# Nanobody design against a Streptomyces MBL fold metallo-hydrolase

The surface covered by this nanobody (VHH) was a patch of strands and loops, with a helix to one side, on an MBL fold metallo-hydrolase from Streptomyces. It presented a mixture of hydrophobic, small polar and charged side chains. All structures and outcomes described here came from computation, and are plausible predictions that no measurement has confirmed.

Target sequence: MGGEYTEETYGEVTVLVGARRGAYPYANSLLVRGTDATLVVDPSLSLGDGAPPADAVLVSHAHEDHIAGLGSYDVPVHIHVGDLGPLRSRELMVAGFGYPPEEARAADRMLRDDFHVTGRPDALGFSDGTVFDLGGRTVTVVHLPGHTPGHSGFLIEPDGFLFVADMDLTSFGPFYGDARSDLADFEASMRRCGDIDARWYGTAHQKGVIEGHRSSGAGSPSTRRWSNGGRRHCWPS

Starting nanobody: EVQLVESGGGLVQTGDSLRLSCAASGSLSSSYSMAWFRQAPGKQRELVARVYGNIGFEYADFAKVRFTISRDTAKQTVYLQMSSLRPEDTAVYYCAVETGGRDYWGQGTQVTVSS

Folding the sequences together gives this model.
Amino acid sequence: MGGEYTEETYGEVTVLVGARRGAYPYANSLLVRGTDATLVVDPSLSLGDGAPPADAVLVSHAHEDHIAGLGSYDVPVHIHVGDLGPLRSRELMVAGFGYPPEEARAADRMLRDDFHVTGRPDALGFSDGTVFDLGGRTVTVVHLPGHTPGHSGFLIEPDGFLFVADMDLTSFGPFYGDARSDLADFEASMRRCGDIDARWYGTAHQKGVIEGHRSSGAGSPSTRRWSNGGRRHCWPS
Amino acid sequence: EVQLVESGGGLVQTGDSLRLSCAASGSLSSSYSMAWFRQAPGKQRELVARVYGNIGFEYADFAKVRFTISRDTAKQTVYLQMSSLRPEDTAVYYCAVETGGRDYWGQGTQVTVSS
Repeated sequence: MGGEYTEETYGEVTVLVGARRGAYPYANSLLVRGTDATLVVDPSLSLGDGAPPADAVLVSHAHEDHIAGLGSYDVPVHIHVGDLGPLRSRELMVAGFGYPPEEARAADRMLRDDFHVTGRPDALGFSDGTVFDLGGRTVTVVHLPGHTPGHSGFLIEPDGFLFVADMDLTSFGPFYGDARSDLADFEASMRRCGDIDARWYGTAHQKGVIEGHRSSGAGSPSTRRWSNGGRRHCWPS
Repeated sequence: EVQLVESGGGLVQTGDSLRLSCAASGSLSSSYSMAWFRQAPGKQRELVARVYGNIGFEYADFAKVRFTISRDTAKQTVYLQMSSLRPEDTAVYYCAVETGGRDYWGQGTQVTVSS
């Protein structure tokens, strides 16, 4: 039985587009293959029985829609140290939302029942600049905090693909349910993301993949530079 | 129970190379990282390099060019190849294993780099 996702390919990066184009409760996942190893990023609900094999899993941040598919993977799981606790423990994830007790109990049931979150105590922490060398292809961690303390993107070379996860969001704050959010960090992360010149910017939800300034130029002259607050955005606002 | 034994430290001169080794005894799960940390007198312990499986690598800024971490999974051993050593690299170097539930640390091996 396959999953409920479709595949879109950018260079050699495969985006596993979630149901409803990655709209919550789904999300977009990545499949990245090198000659020596394969990674999956943010295994979502949409992977289901169709989850592709991988040698390791990377997680952008510890929210339920990005980890619902972890049960299909017995391989090492990696996340930024800032989100390691919530990934290892459902109790810590719920605590990180910052809800009053009744809402916290409802969130715990939702995580358990709807997203299959059981905690991954064997998860390992990475930090900014960690490189996963897959053979002819690398995945470099780009720490982009604000949405959560550990929120990270992944720069995939030589493809020029920057996965930005939830940096695509037009609003910020408590409706994401995480008391650990920080607006100043988010604004700094937007600036950092704008300093990275990529061919494609992969988002975790409905905006999908956005083409960057490194377009081919052949027959189609549209190359745009995005900016916000005096620095380049990764994508239009 | 896991025990870590570092070796390969010593007194060397500026510009020299050293290779540190650390062997872990005992049973480890398949999901763990191995790392080198260092601590100079009066300073905080700091990461030098970490390896996740055989494909994930993290280096401190001071180590990115001059040091290489590697591991032999069959021997449960991690290595740190240090080149172009400088006096500021003088420290006790510690091996660590992180398993998700508990971290294990070696006793440390002294590296001293003279001018």

Residues are numbered sequentially along each chain, not by an antibody scheme. At each step a script edited the incumbent, meaning the best design so far.

In the starting design, CDR2 supplied most of the contacts, through Tyr52, Ile55, Phe57 and Glu58. Ser31 in CDR1 hydrogen-bonded to the backbone of target Asp122, and the backbone of Gly100 in CDR3 bonded to target Arg88.

1. Phe57Lys, in CDR2, sharply decreased predicted affinity. Phe57 had made a backbone-to-backbone hydrogen bond with Val131, on a target strand, but the lysine variant could not be placed reliably on the target. Lysine has the same backbone groups, so the side chain was presumably at fault: a flexible, charged chain may have supported this stretch of CDR2 less well than the ring.

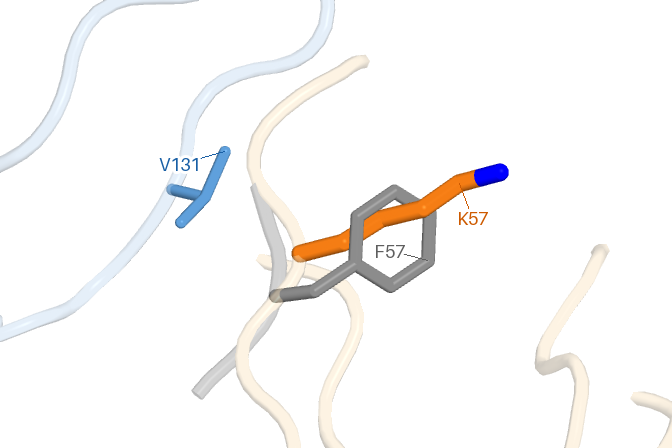
Phe57Lys beside target Val131, with the old side chain in gray, the new one in orange and the target in blue. The close-ups each come from a single predicted structure, whose polar contacts are dashed; the text follows the consensus of the predictions, so the two can differ.

2. With Gly100Leu, in CDR3, the design was expected to be a much weaker binder. The glycine backbone had hydrogen-bonded to Arg88 on the target helix, and after the edit no dependable binding arrangement emerged. Glycine fits tight spaces and adopts backbone angles that other residues resist, so leucine may have crowded or reshaped the loop.

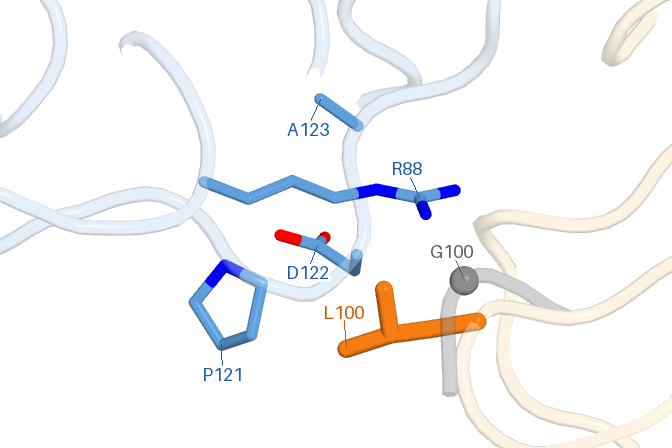
Gly100Leu with target Arg88, Pro121, Asp122 and Ala123.

3. Tyr52Gln/Ile55Tyr/Gly100Glu gave a far lower predicted affinity. Tyr52 had rested against target His78, Leu124, Gly125, Phe126 and Thr130 and hydrogen-bonded to the Gly125 backbone. Ile55 had lain against target Ala37 and Phe132, pairing its backbone with that of Asp133. With both replaced, along with the glycine that bonded to target Arg88, the nanobody's position became uncertain. The loss could not be assigned to any single edit.

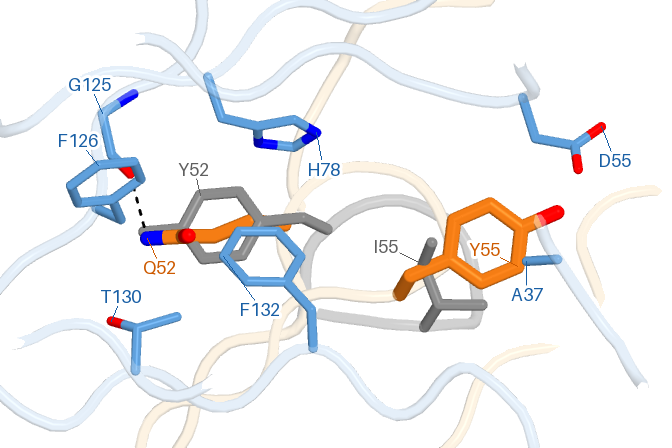
Ile55Tyr and Tyr52Gln among target Ala37, Asp55, His78, Gly125, Phe126, Thr130 and Phe132.

4. Glu58Asn, in CDR2, increased predicted affinity. Glutamate had hydrogen-bonded to target Ser127 and leaned on Thr130. Asparagine kept these contacts and added hydrogen bonds to target Thr130 and the Asp128 backbone, while binder Phe57 settled against target Val131. A short, neutral amide can both donate and accept hydrogen bonds, which probably suited this polar, acidic turn better than a carboxylate. The variant became the incumbent.

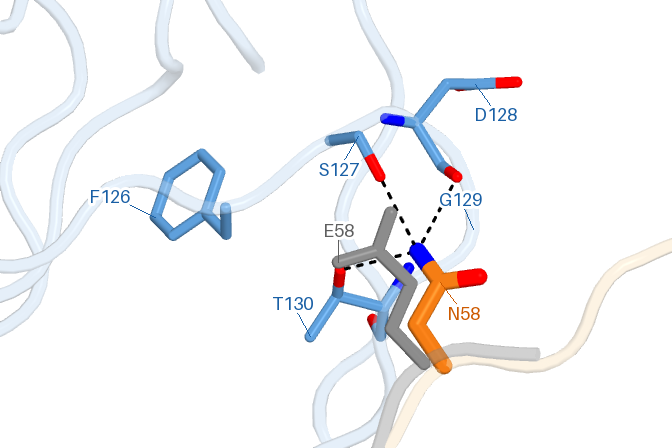
Glu58Asn beside the target segment from Phe126 to Thr130.

5. After Tyr32Trp, in CDR1, predicted affinity was lower. Tyrosine had only grazed target Leu124, and tryptophan found no lasting contact. The neighboring binder residue Ser31 also lost its hydrogen bond to the backbone of target Asp122, suggesting that the larger ring disturbed CDR1 without offering anything in return.

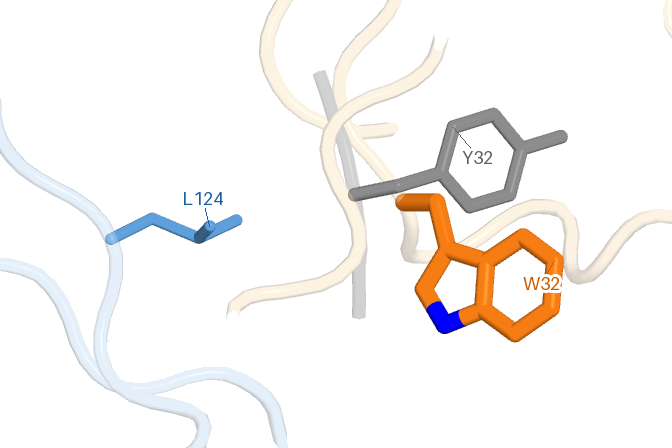
Tyr32Trp with target Leu124.

6. Tyr52Phe/Gly56Asn/Phe57Leu, all in CDR2, caused a large decrease in predicted affinity. The nanobody was modelled in a different pose. Phe52 lay against target Pro25, Leu45, Asp114 and Phe115, away from the tyrosine's site around His78 and Gly125, and Leu57 met target Tyr24 instead of Val131. Gly56 had brushed target Val131 and Phe132, whereas Asn56 had no consistent partner. Losing the tyrosine hydroxyl may have helped unseat the loop, but that edit was not tested alone.

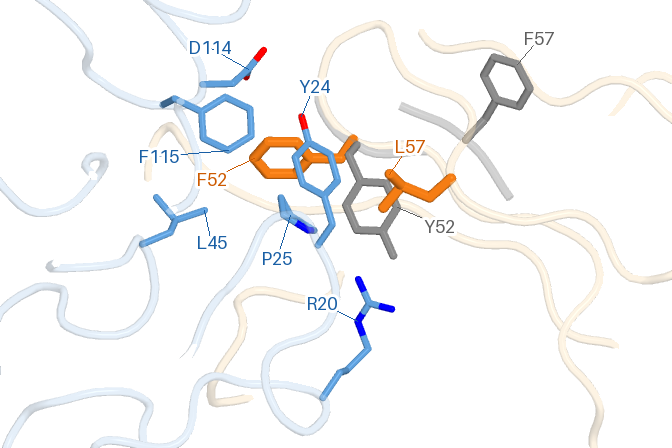
Tyr52Phe and Phe57Leu, with the old binder laid onto the new pose, among target Arg20, Tyr24, Pro25, Leu45, Asp114 and Phe115.

7. The Ser31Leu/Tyr52Gln/Asn58Tyr variant was expected to be a far weaker binder than the incumbent. It had no well-defined placement on the target. The edits removed the serine that bonded to target Asp122, the ring that covered target His78 and Gly125, and the amide that bonded to target Ser127, Asp128 and Thr130. Any of these losses, or the added bulk at binder positions 31 and 58, could have contributed.

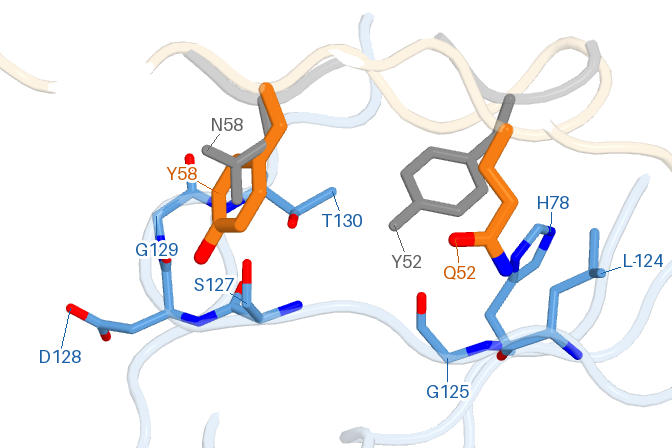
Tyr52Gln and Asn58Tyr, with the variant laid onto the earlier pose, near target His78, Leu124, Gly125 and Ser127 to Thr130.

8. Ser33Gly/Tyr52Thr/Ile55Trp lowered predicted affinity greatly. Ser33, in CDR1, had made only marginal contact with target Leu124, but Tyr52 and Ile55 had been closely engaged, and the variant yielded no trustworthy complex. Threonine was probably too small to replace the tyrosine ring, and tryptophan may have been too large for the space by target Ala37 and Phe132. These effects could not be separated.

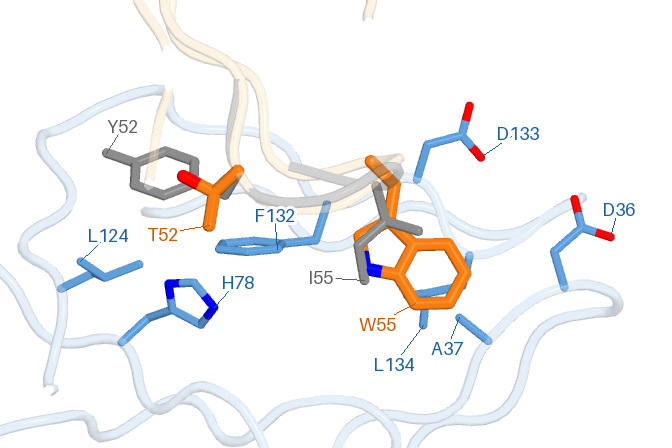
Tyr52Thr and Ile55Trp, with the variant laid onto the earlier pose, near target Asp36, Ala37, His78, Leu124 and Phe132 to Leu134.

9. With Glu98Leu, in CDR3, predicted affinity was higher. Both side chains merely skimmed target Leu124, and binder Phe57 lost its packing against target Val131, so the contacts did not explain the gain. Leu98 was carried forward alongside Asn58 in the new incumbent.

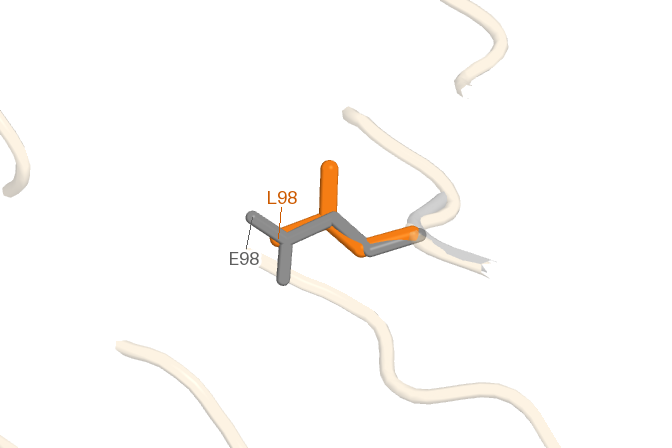
Glu98Leu, with no target residue near enough to be drawn.

10. Asn58Glu, which restored the starting residue, decreased predicted affinity. Asparagine had hydrogen-bonded to target Ser127 and Thr130 and sat against the latter, whereas glutamate retained only the Ser127 bond. This mirrored step 4 in a different background and strengthened the inference that the shorter amide fitted this turn better. Asn58 stayed.

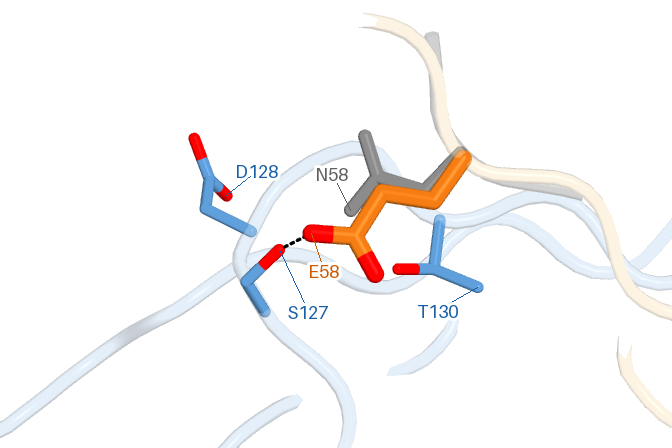
Asn58Glu with target Ser127, Asp128 and Thr130.

11. Phe57Thr left predicted affinity much lower. Threonine preserved the backbone hydrogen bond to target Val131, and the backbone of binder Thr99 even gained a bond to target Arg88, so the contacts gave no clear reason for the drop. Together with step 1, the result suggested that the phenyl ring mattered beyond the backbone pairing, perhaps by stabilizing the shape of CDR2.

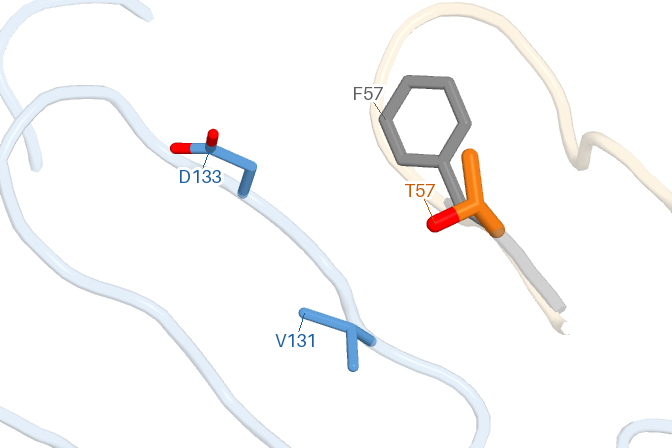
Phe57Thr beside target Val131 and Asp133.

12. Asn54Arg, in CDR2, was expected to make a weaker binder. Asparagine had had no stable contact with the target, while arginine formed a salt bridge with target Asp55 and a hydrogen bond to the Asp36 backbone. However, binder Tyr52 no longer rested on target Gly125. Reaching the acidic loops may have cost some fit nearby, and in this background the new salt bridge did not bring a better design.

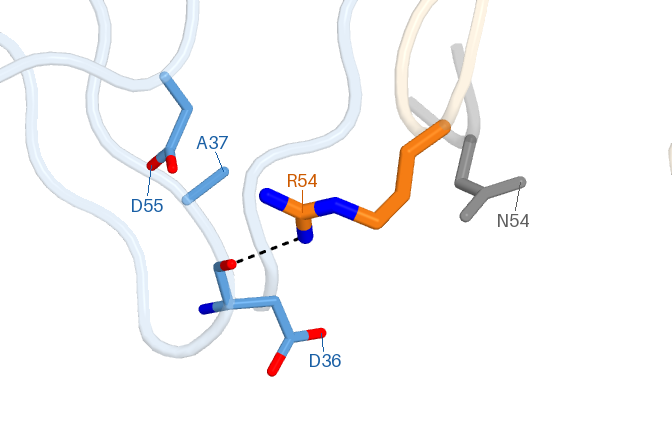
Asn54Arg with target Asp36, Ala37 and Asp55.

13. For Asn54Arg/Leu98Glu/Asp103Thr, predicted affinity increased. Arg54 again reached target Asp55 and the Asp36 backbone. Where Leu98 had only skimmed target Leu124, the restored glutamate packed against it and formed a salt bridge with target Arg88, which lost its bond to binder Gly100. Position 103, in CDR3, made no persistent target contact before or after. Binder Ser31 and Phe57 gained packing on target Pro76 and Val131, respectively. Arg54 alone had been unfavorable and Glu98 undid an earlier gain, so the benefit probably came from Thr103 or from the combination, though no variant settled which. All three edits entered the incumbent.

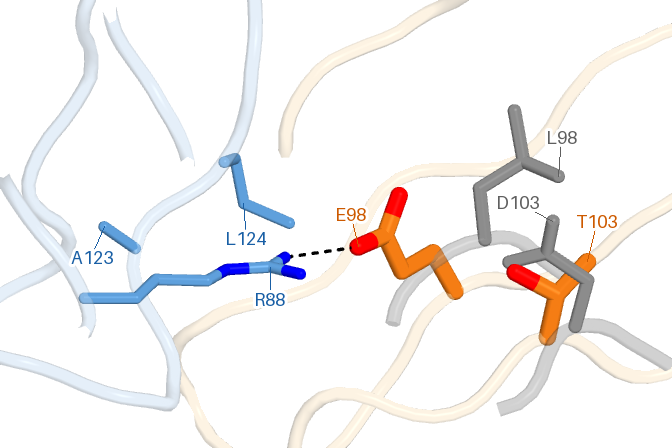
Leu98Glu and Asp103Thr with target Arg88, Ala123 and Leu124.

14. Ser31Val, in CDR1, gave a lower predicted affinity. Valine kept the contact with target Pro76 and added Leu124 but, having no hydroxyl, lost the hydrogen bond to the Asp122 backbone. New bonds from binder Asn58 to the target Asp128 backbone, and from the binder Gly101 backbone to target Arg88, did not compensate. A small hydrogen-bonding side chain seemed more useful here than extra hydrophobic surface.

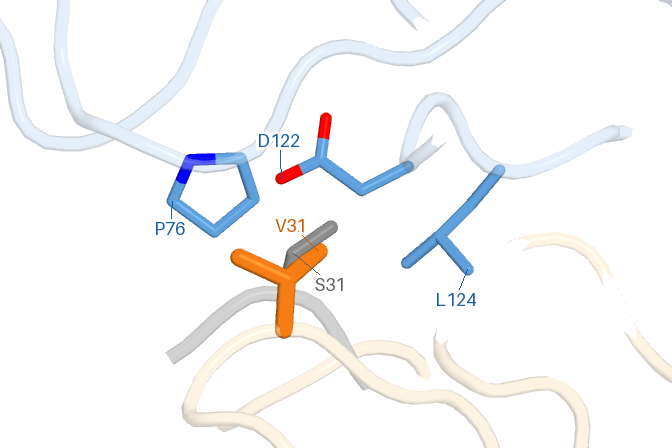
Ser31Val among target Pro76, Asp122 and Leu124.

15. Following Gly101Asp, in CDR3, predicted affinity decreased. Glycine had lightly touched target Arg88, Pro121 and Asp122, and aspartate held on to none of them, despite the arginine's opposite charge. Binder Gly100 regained its backbone bond to target Arg88, but binder Glu98 lost its packing on target Leu124. The aspartate may have shifted the loop or been repelled by target Asp122.

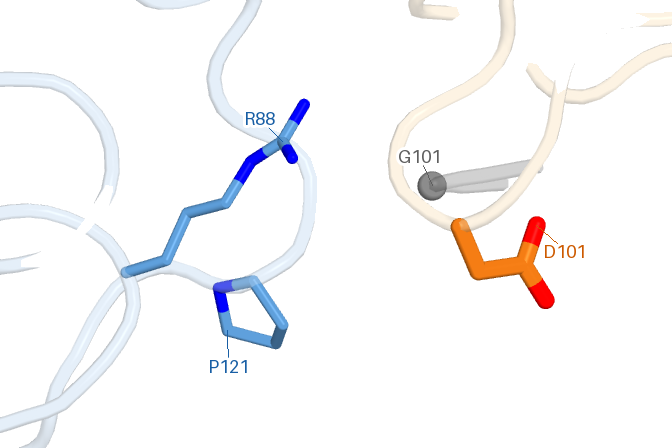
Gly101Asp with target Arg88 and Pro121.

16. The Arg54Ser variant was expected to be a weaker binder. Serine hydrogen-bonded to target His78 but gave up the arginine's links to target Asp55 and Asp36. Binder Ser31 and Ile55 also lost their bonds to the backbones of target Asp122 and Asp133, respectively. In this background the long, positive side chain apparently helped seat the nanobody, although step 12 showed that its value depended on context.

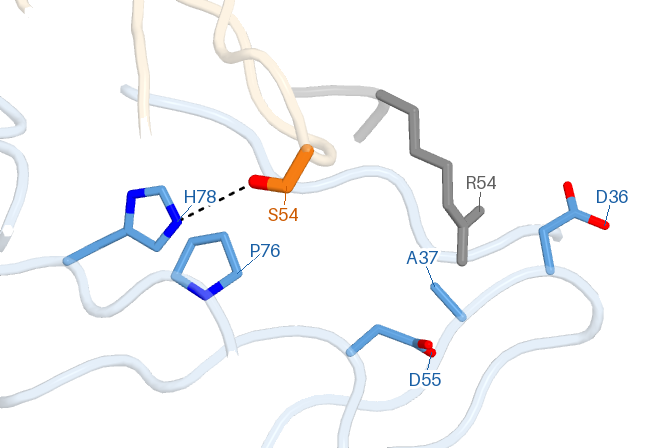
Arg54Ser among target Asp36, Ala37, Asp55, Pro76 and His78.

The best design overall was the incumbent from step 13, which differed from the start by Asn54Arg/Glu58Asn/Asp103Thr, position 98 having returned to glutamate. Its predicted affinity was far higher than that of the starting nanobody, and its interface was modelled with confidence.

Final nanobody: EVQLVESGGGLVQTGDSLRLSCAASGSLSSSYSMAWFRQAPGKQRELVARVYGRIGFNYADFAKVRFTISRDTAKQTVYLQMSSLRPEDTAVYYCAVETGGRTYWGQGTQVTVSS

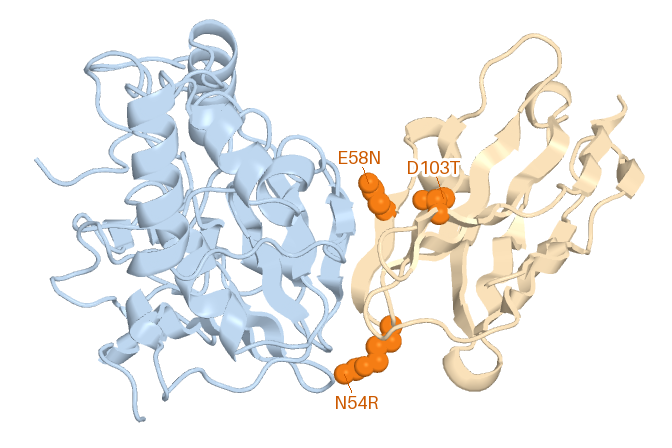
The whole final complex, with the target in pale blue, the binder in pale orange and the side chains that differ from the start as orange spheres.

Against this target, the predictions favored an interface carried by CDR2. Its core was Tyr52, with its ring against target His78 and the Leu124 to Phe126 strand and a hydrogen bond to the Gly125 backbone, although Tyr52 was only ever changed alongside other residues. Hydrophobic Ile55 and aromatic Phe57 paired their backbones with target Asp133 and Val131. At binder position 58, a short neutral amide was preferred to glutamate for bonding to target Ser127 and Thr130.

Around that core, the predictions favored a small hydroxyl at binder position 31 and glycines at 100 and 101. Binder Arg54 and Glu98 met opposite charges on target Asp55 and Arg88, but came out ahead only in combination with each other and Thr103. The changes to avoid, by the same predictions, were trading the ring at 57 for a polar or charged side chain, replacing Tyr52 as part of a broader change, adding bulk at 32 or 100, and placing an acid at 58 or 101.